# Substitutions in a nanobody against a peptidoglycan-recognition protein

The target is peptidoglycan-recognition protein SD-like isoform X3 from Macrosteles quadrilineatus.

Target sequence, possibly one domain of the protein: MPQQKIPPEVNVISRTEWGALPPRGDVEPVTHPLEKVFITMDTASHPCYDKETCLGIVADLQKRHMTNDGAPDIRYNFLVGGDGNVYEGRGWHQKPQLAKEEKYFEDKSLDIAYIGTYEEDEEHLPVWELADVVYALMRDGERMNYLIFNEKHFTIQ

Starting nanobody, numbered sequentially along its chain, as is the target: QVQLVESGGGSVQAGGSLRLSCAASGSTSSIKAMGWFRQAPGKEREGVAALTVKGGRTYYADSVKGRFTVSLDNAKNTVYLQMNSLKPEDTALYYCAAADSDLLISGSGGFFSYWGQGTQVTVSA

Modelled complex:
Amino acid sequence: MPQQKIPPEVNVISRTEWGALPPRGDVEPVTHPLEKVFITMDTASHPCYDKETCLGIVADLQKRHMTNDGAPDIRYNFLVGGDGNVYEGRGWHQKPQLAKEEKYFEDKSLDIAYIGTYEEDEEHLPVWELADVVYALMRDGERMNYLIFNEKHFTIQ
Amino acid sequence: QVQLVESGGGSVQAGGSLRLSCAASGSTSSIKAMGWFRQAPGKEREGVAALTVKGGRTYYADSVKGRFTVSLDNAKNTVYLQMNSLKPEDTALYYCAAADSDLLISGSGGFFSYWGQGTQVTVSA
Repeated sequence: MPQQKIPPEVNVISRTEWGALPPRGDVEPVTHPLEKVFITMDTASHPCYDKETCLGIVADLQKRHMTNDGAPDIRYNFLVGGDGNVYEGRGWHQKPQLAKEEKYFEDKSLDIAYIGTYEEDEEHLPVWELADVVYALMRDGERMNYLIFNEKHFTIQ
Repeated sequence: QVQLVESGGGSVQAGGSLRLSCAASGSTSSIKAMGWFRQAPGKEREGVAALTVKGGRTYYADSVKGRFTVSLDNAKNTVYLQMNSLKPEDTALYYCAAADSDLLISGSGGFFSYWGQGTQVTVSA
């Protein structure tokens, strides 16, 4: 049986770099390690294929979540763009704000969102390379003891 | 429990073709995706091609697009890799893999749970 490869390096774009507003209220912390990962496709945004476009979308999502949804901050822990970058949302240490039907799991979950929905095409990163970015982020979390990475405990939404 | 058995490997001259097969047995109803990975000497394992069982969506590494075709015979729980226009750089140990989710098909194989033992493909110049 072949061993899984060390995942590629993940590039994380900080809240400062994408221009995050400070949270409007308290975002509750989590206790590590987290046990569940949600993978969310954010259909309220559109795909982005370069950093400049992705930065703008992440900033707009934060504003919309805070204004329209009454959230204290962007709802996701991390976001992944079609440019191959990870964008820091709430990060490793705060609860995500999950969909209503999943709120029961907020205190033990990480929520990673794709910015929009992606289809395979020849001009952009292959979708399965974006899944590698998600895998790399989760392995970083495991190495830092923030996440228990076990395929049996992994949940994709 | 799922078992995967590859066949069809061998030696071929550059420009030639081979067809790999991978038969799945056991608890196959849990399989949502299947794919092919390869590892050449001194290189990291890489995804070659994969597909989803439902919907038949396919994924290919850039290095094989247009030359390799992945397909599935659902009735036989068998995935195939048709390899055309083979090059020496395609020489590798080829692994079949299966996943119990089709939501994250990763080229590194990170979300694949079941693996075959591999079949050698050697392409001479």

Every structure and binding outcome here comes from computation, and none has been measured.

## Round 1: S101→W

Binder residue S101, in the CDR3 loop, makes no steady contact with the target. How does S101→W change predicted binding?

It erodes it, so the starting design remains the template, the best design so far. The tryptophan does reach target F154, and that added contact leaves the decline unexplained.

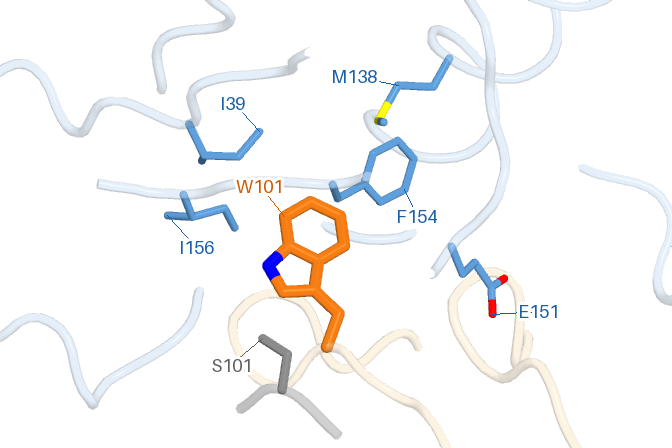
S101→W, with the old side chain gray, the new one orange, and target I39, M138, E151, F154 and I156 blue. In every panel, a dashed line is a polar contact in that particular model; the text follows the consensus of the predictions, so the two can differ.

## Round 2: F111→L

F111 in CDR3 rests against target V134, Y135, M138 and F149. Would F111→L be expected to hurt binding?

No, it is essentially neutral, and the template stands. Leucine trades target F149 for A131, while binder Y59, L103 and I105 pick up contacts. These gains may offset the loss of the ring.

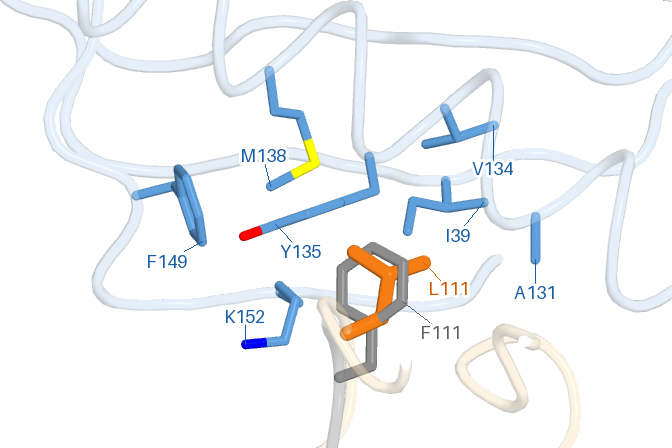
F111→L among target A131, V134, Y135, M138 and F149.

## Round 3: A50→G, Y59→K and S108→D

In CDR2, A50 touches target W128, and Y59 touches both V127 and W128. In CDR3, S108 hydrogen-bonds to target D132. True or false: A50→G, Y59→K and S108→D together weaken predicted binding?

True, and greatly, so all are discarded. The variant cannot be placed reliably on the target. Less nonpolar cover for W128 and a like charge beside D132 are plausible causes, but their effects cannot be separated.

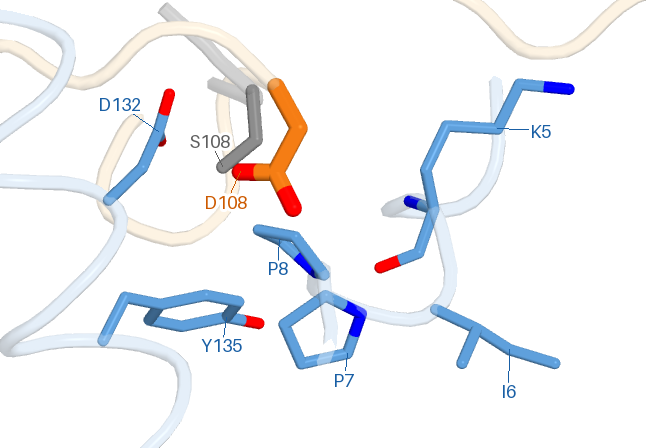
S108→D, laid onto the template's pose, near target K5, D132 and Y135.

## Round 4: L103→Y

L103 in CDR3 has no lasting partner on the target. Which way does predicted affinity move with L103→Y?

Upward, and this variant becomes the template. Tyrosine lies against target I39, M41, I156 and Q157 and hydrogen-bonds to the Q157 backbone. Its longer, hydroxyl-tipped side chain probably reaches a surface that leucine cannot hold steadily.

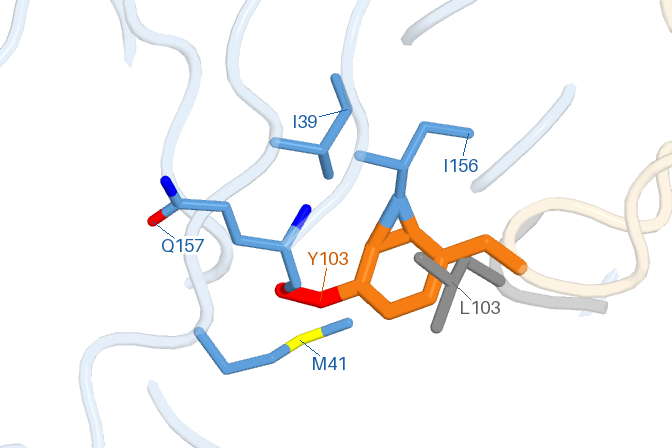
L103→Y beside target I39, M41, I156 and Q157.

## Round 5: L104→F, S108→K and S113→K

Within CDR3, L104 nestles among target I39, Y114, A131, V134 and I156, while S108 and S113 hydrogen-bond to target D132 and E151, respectively. Is a variant with L104→F, S108→K and S113→K predicted to bind less well than the template?

Yes, less well, and it is set aside. F104 touches only target I39 and F154. K108 keeps its backbone bond to target D132 but lacks serine's side-chain bond, and K113 finds no steady partner. A poorer fit at 104 or the missing bond at 108 could contribute.

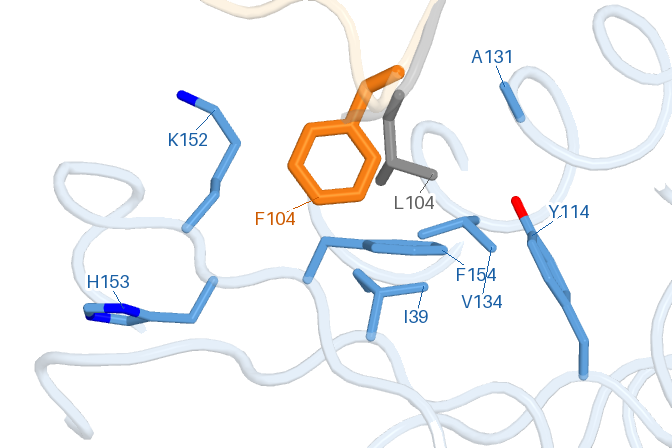
L104→F among target I39, Y114, A131, V134 and F154.

## Round 6: G107→K

G107 in CDR3 uses its backbone to hydrogen-bond with target D132 and the backbone of target W128. What does G107→K do to modelled binding?

It boosts it, and K107 joins the template. Both bonds survive, while the new side chain lies along target W128 and E129 and forms a salt bridge with E129. The gain likely comes from adding packing and a complementary charge without disturbing the backbone.

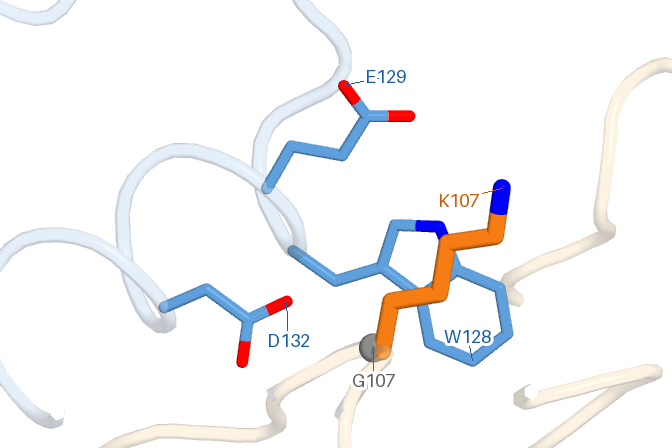
G107→K beside target W128, E129 and D132.

## Round 7: K107→V

Binder K107 now engages target W128, E129 and D132. Does K107→V hurt predicted binding?

Yes, it suffers, so lysine stays. Valine touches all three residues and retains the backbone bond with W128, but the salt bridge and the bond to D132 disappear. Nonpolar contact seems a poor replacement for these polar links.

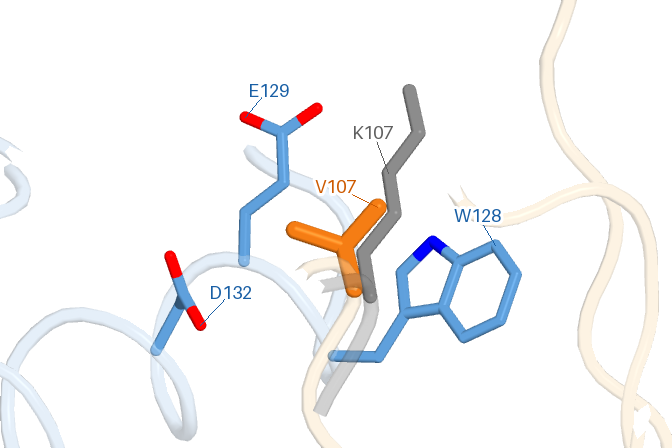
K107→V beside target W128, E129 and D132.

## Round 8: S113→Y

Binder S113 hydrogen-bonds to target E151. True or false: S113→Y makes the nanobody a weaker predicted binder?

False; computed binding barely shifts, and the template keeps serine. Tyrosine gives up E151 and leans on target K152. Either the exchange is even or neither contact matters much.

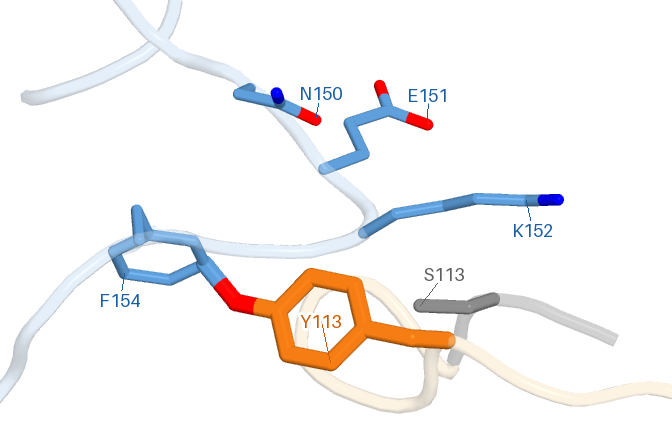
S113→Y near target N150, E151, K152 and F154.

## Round 9: Y59→K, Y103→D and S108→T

In this template, binder Y59 touches target W128, Y103 meets target I39, T155 and I156, and S108 bonds to target D132. Where does predicted affinity go with Y59→K, Y103→D and S108→T?

Steeply downward, and none is kept. K59 touches target E123 and W128, and T108 preserves the bonds to D132, but D103 only grazes T155. The binder shifts, and its K107 loses the salt bridge and the backbone bond with W128. Replacing an aromatic ring with a charge beside nonpolar residues is a likely cause, though it is not tested alone.

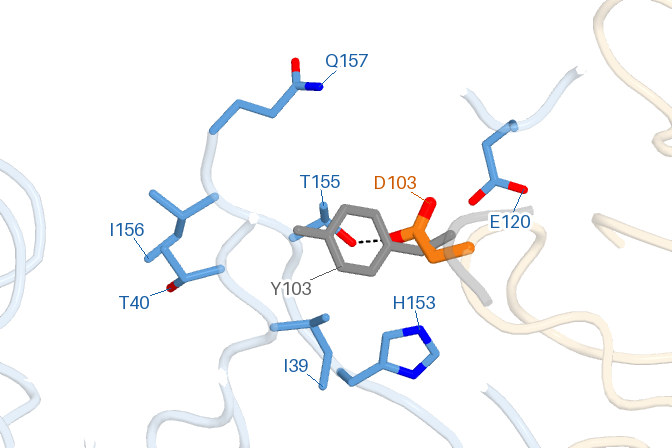
Y103→D near target I39, H153, T155 and I156.

## Round 10: V53→T, S101→N and S113→D

Neither V53 in CDR2 nor S101 in CDR3 steadily touches the target, while S113 bonds to target E151. Is a variant with V53→T, S101→N and S113→D expected to bind less well than the template?

No, it is predicted to bind better, and all three enter the template. T53 and D113 have no steady partners, and N101 just brushes target K152. Binder Y103 exchanges target I156 for H153, and binder L104 exchanges target Y114 for K152. The loop may settle differently, but the contacts neither explain the gain nor single out a substitution.

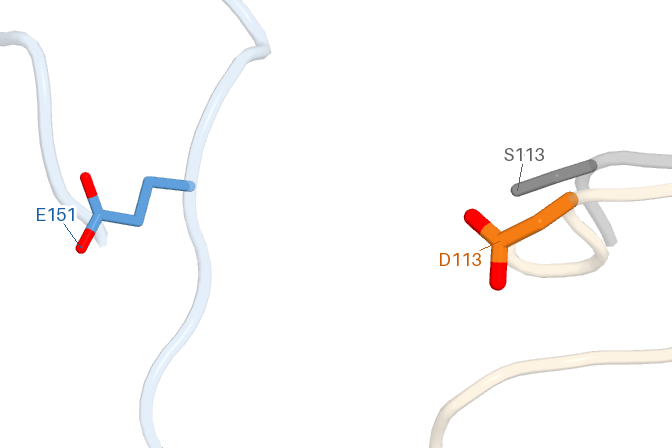
S113→D near target E151.

## Round 11: F111→S

Binder F111 sits against target V134, Y135, M138, F149 and K152. How does F111→S affect computed binding?

It weakens it, and phenylalanine is retained. Serine reaches only Y135, and the binder moves, losing the contact between its framework E44 and target K5. A small polar side chain probably leaves this largely hydrophobic patch underfilled.

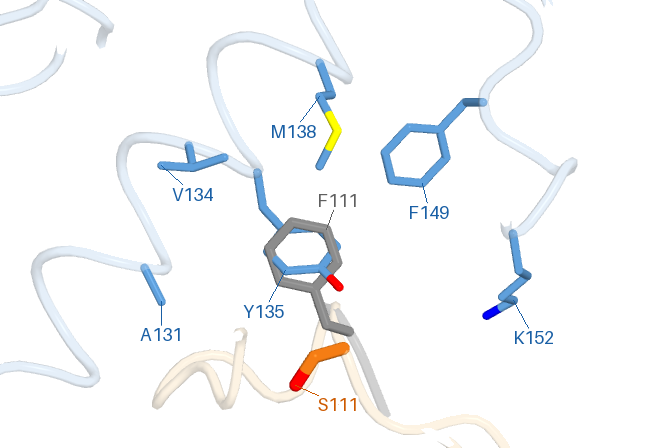
F111→S among target V134, Y135, M138, F149 and K152.

## Round 12: G110→W

G110 in CDR3 only skims target Y135. Would G110→W harm predicted binding?

Yes, it declines, and the template is unchanged. Tryptophan contacts target Q4, P7, D132 and Y135, but binder K107 loses its backbone bond to D132. The bulky ring may disturb the loop at a cost that the added contacts do not repay.

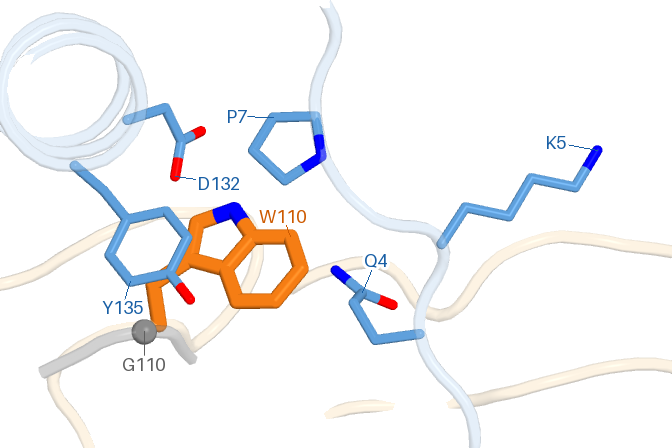
G110→W near target Q4, K5, P7, D132 and Y135.

## Round 13: G110→A

Binder G110 still lies at the edge of target Y135. True or false: G110→A weakens modelled binding?

False; it stays about level, and alanine is not adopted. The new residue settles against Y135, while binder F111 loses touch with target V134. There appears to be room for a methyl group, with little net benefit.

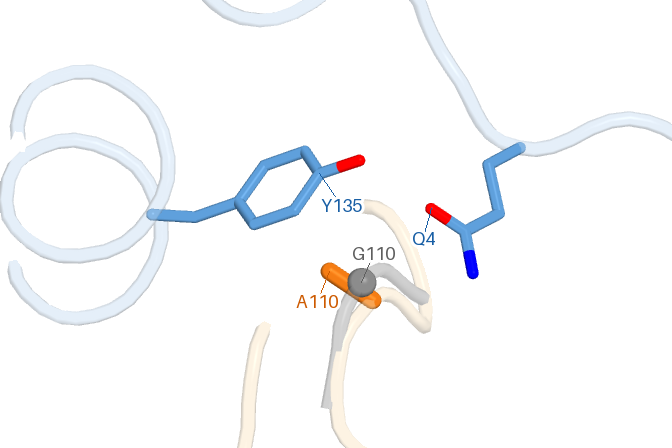
G110→A near target Q4 and Y135.

## Round 14: K107→L

Binder K107 lies along target W128, pairs with E129, and bonds through its backbone to W128 and D132. In which direction does K107→L move predicted affinity?

Far downward, so lysine remains. Leucine still touches W128 and bonds to D132, but loses E129 and the backbone bond with W128. As with valine, losing both the charge pair and a backbone bond is the likely cause, although the contacts do not show why this drop is larger.

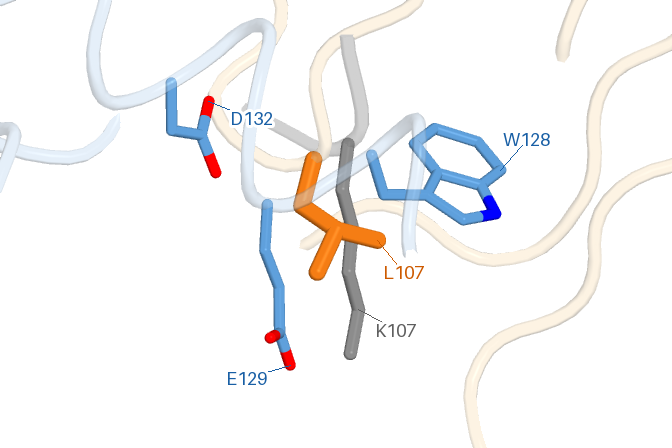
K107→L beside target W128, E129 and D132.

## Round 15: L104→M, S106→R and K107→W

In CDR3, L104 contacts target I39, V134 and K152, S106 sits against target A131 and D132, and K107 holds target W128, E129 and D132. Is a variant with L104→M, S106→R and K107→W predicted to bind less well than the template?

Yes, far less well, and it is dropped. No dependable binding arrangement emerges. Tryptophan cannot form the salt bridge, and larger neighbors at 106 and 107 may crowd the target helix, but no single substitution can be blamed.

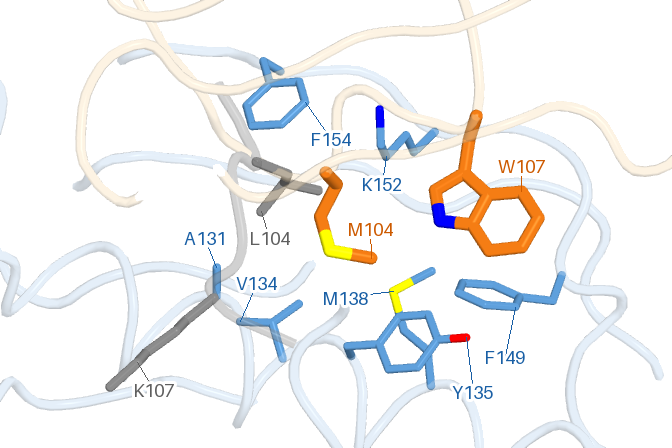
L104→M and K107→W, shown with target A131, V134, Y135, M138 and K152.

## Round 16: F111→L

Binder F111 touches target V134, Y135, M138, F149 and K152, in a template that has changed since round 2. What does F111→L do to predicted binding now?

It erodes it, so F111 stays. Leucine gains target A131 and a backbone hydrogen bond to K152, but lets go of V134 and F149. The pose shifts, and binder L104 loses target I39. Since the same substitution is neutral in the starting design, the ring's value seems to depend on the surrounding loop.

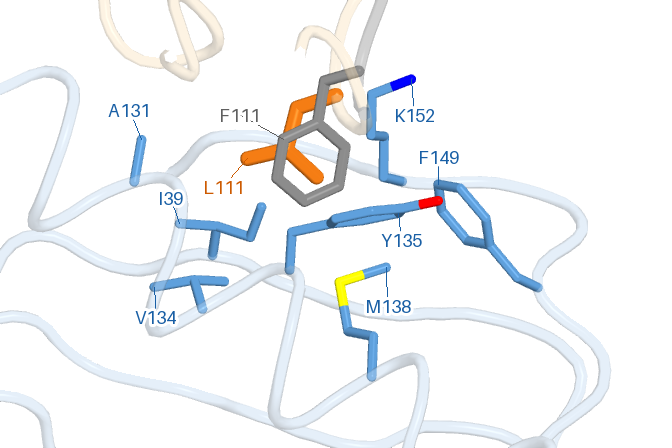
F111→L among target I39, A131, V134, Y135, M138, F149 and K152.

## Round 17: L104→D

Binder L104 is tucked against target I39, V134 and K152. Is L104→D expected to hurt binding?

Yes, severely, and leucine is kept. The model gives no trustworthy placement for the variant. Burying a carboxylate against isoleucine and valine probably costs too much, even with a lysine nearby.

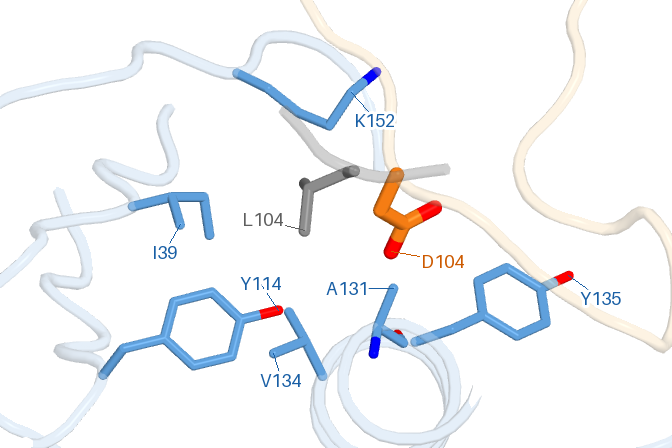
L104→D, laid onto the template's pose, among target I39, Y114, A131, V134 and K152.

## Round 18: L104→I, G110→Y and F111→W

Binder L104 meets target I39, V134 and K152, G110 grazes target Y135, and F111 covers target V134, Y135, M138, F149 and K152. True or false: L104→I, G110→Y and F111→W together weaken predicted binding?

True, by a wide margin, and the template stands. I104 trades target K152 for A131, Y110 reaches target K5, P7, D132 and Y135, and W111 loses target V134. Bulk at 110 may be unfavorable, as in round 12, but these modest contact changes do not account for so large a fall.

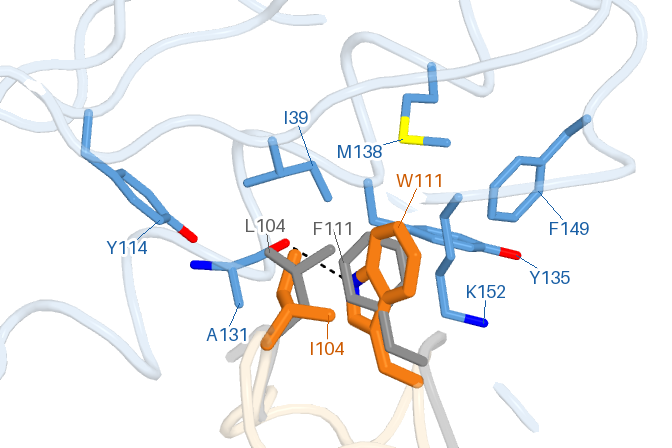
F111→W and L104→I among target I39, A131, Y135, M138, F149 and K152.

## The design with V53→T, S101→N, L103→Y, G107→K and S113→D

The best design overall is the template from round 10, which is predicted to bind far better than the starting nanobody.

Its sequence: QVQLVESGGGSVQAGGSLRLSCAASGSTSSIKAMGWFRQAPGKEREGVAALTTKGGRTYYADSVKGRFTVSLDNAKNTVYLQMNSLKPEDTALYYCAAADNDYLISKSGGFFDYWGQGTQVTVSA

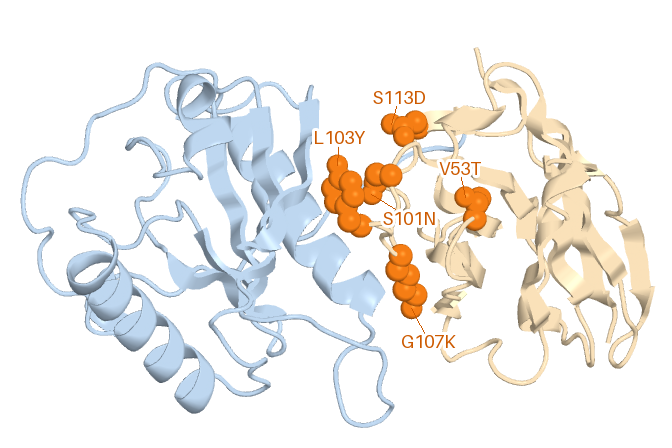
The whole final complex, with the target pale blue, the binder pale orange and side chains that differ from the start as orange spheres.

## What this target wants from a binder

The predictions favor an interface carried by CDR3, with polar links to the target helix at W128, E129 and D132. Lysine is the best residue tried at binder 107, where it pairs with E129 and preserves the backbone hydrogen bonds. Binder S106 and S108 also meet D132, binder A50 and Y59 cover W128, and framework E44 and R45 reach target K5 and Q4, though none of these is varied alone.

On the neighboring hydrophobic surface, the predictions favor tyrosine at binder 103 against target I39, H153 and F154, leucine at 104 against target I39 and V134, and phenylalanine at 111 against target V134, Y135, M138 and F149. Binder position 110 is best kept small, and T53, N101 and D113 are supported only as a set.

The predictions argue against aspartate at binder 104, a nonpolar replacement for K107, a smaller side chain at 111 in the final loop, and tryptophan at 101 or 110. Added contact is not enough by itself, and appears most useful when it suits the target's chemistry and leaves the loop's backbone bonds intact.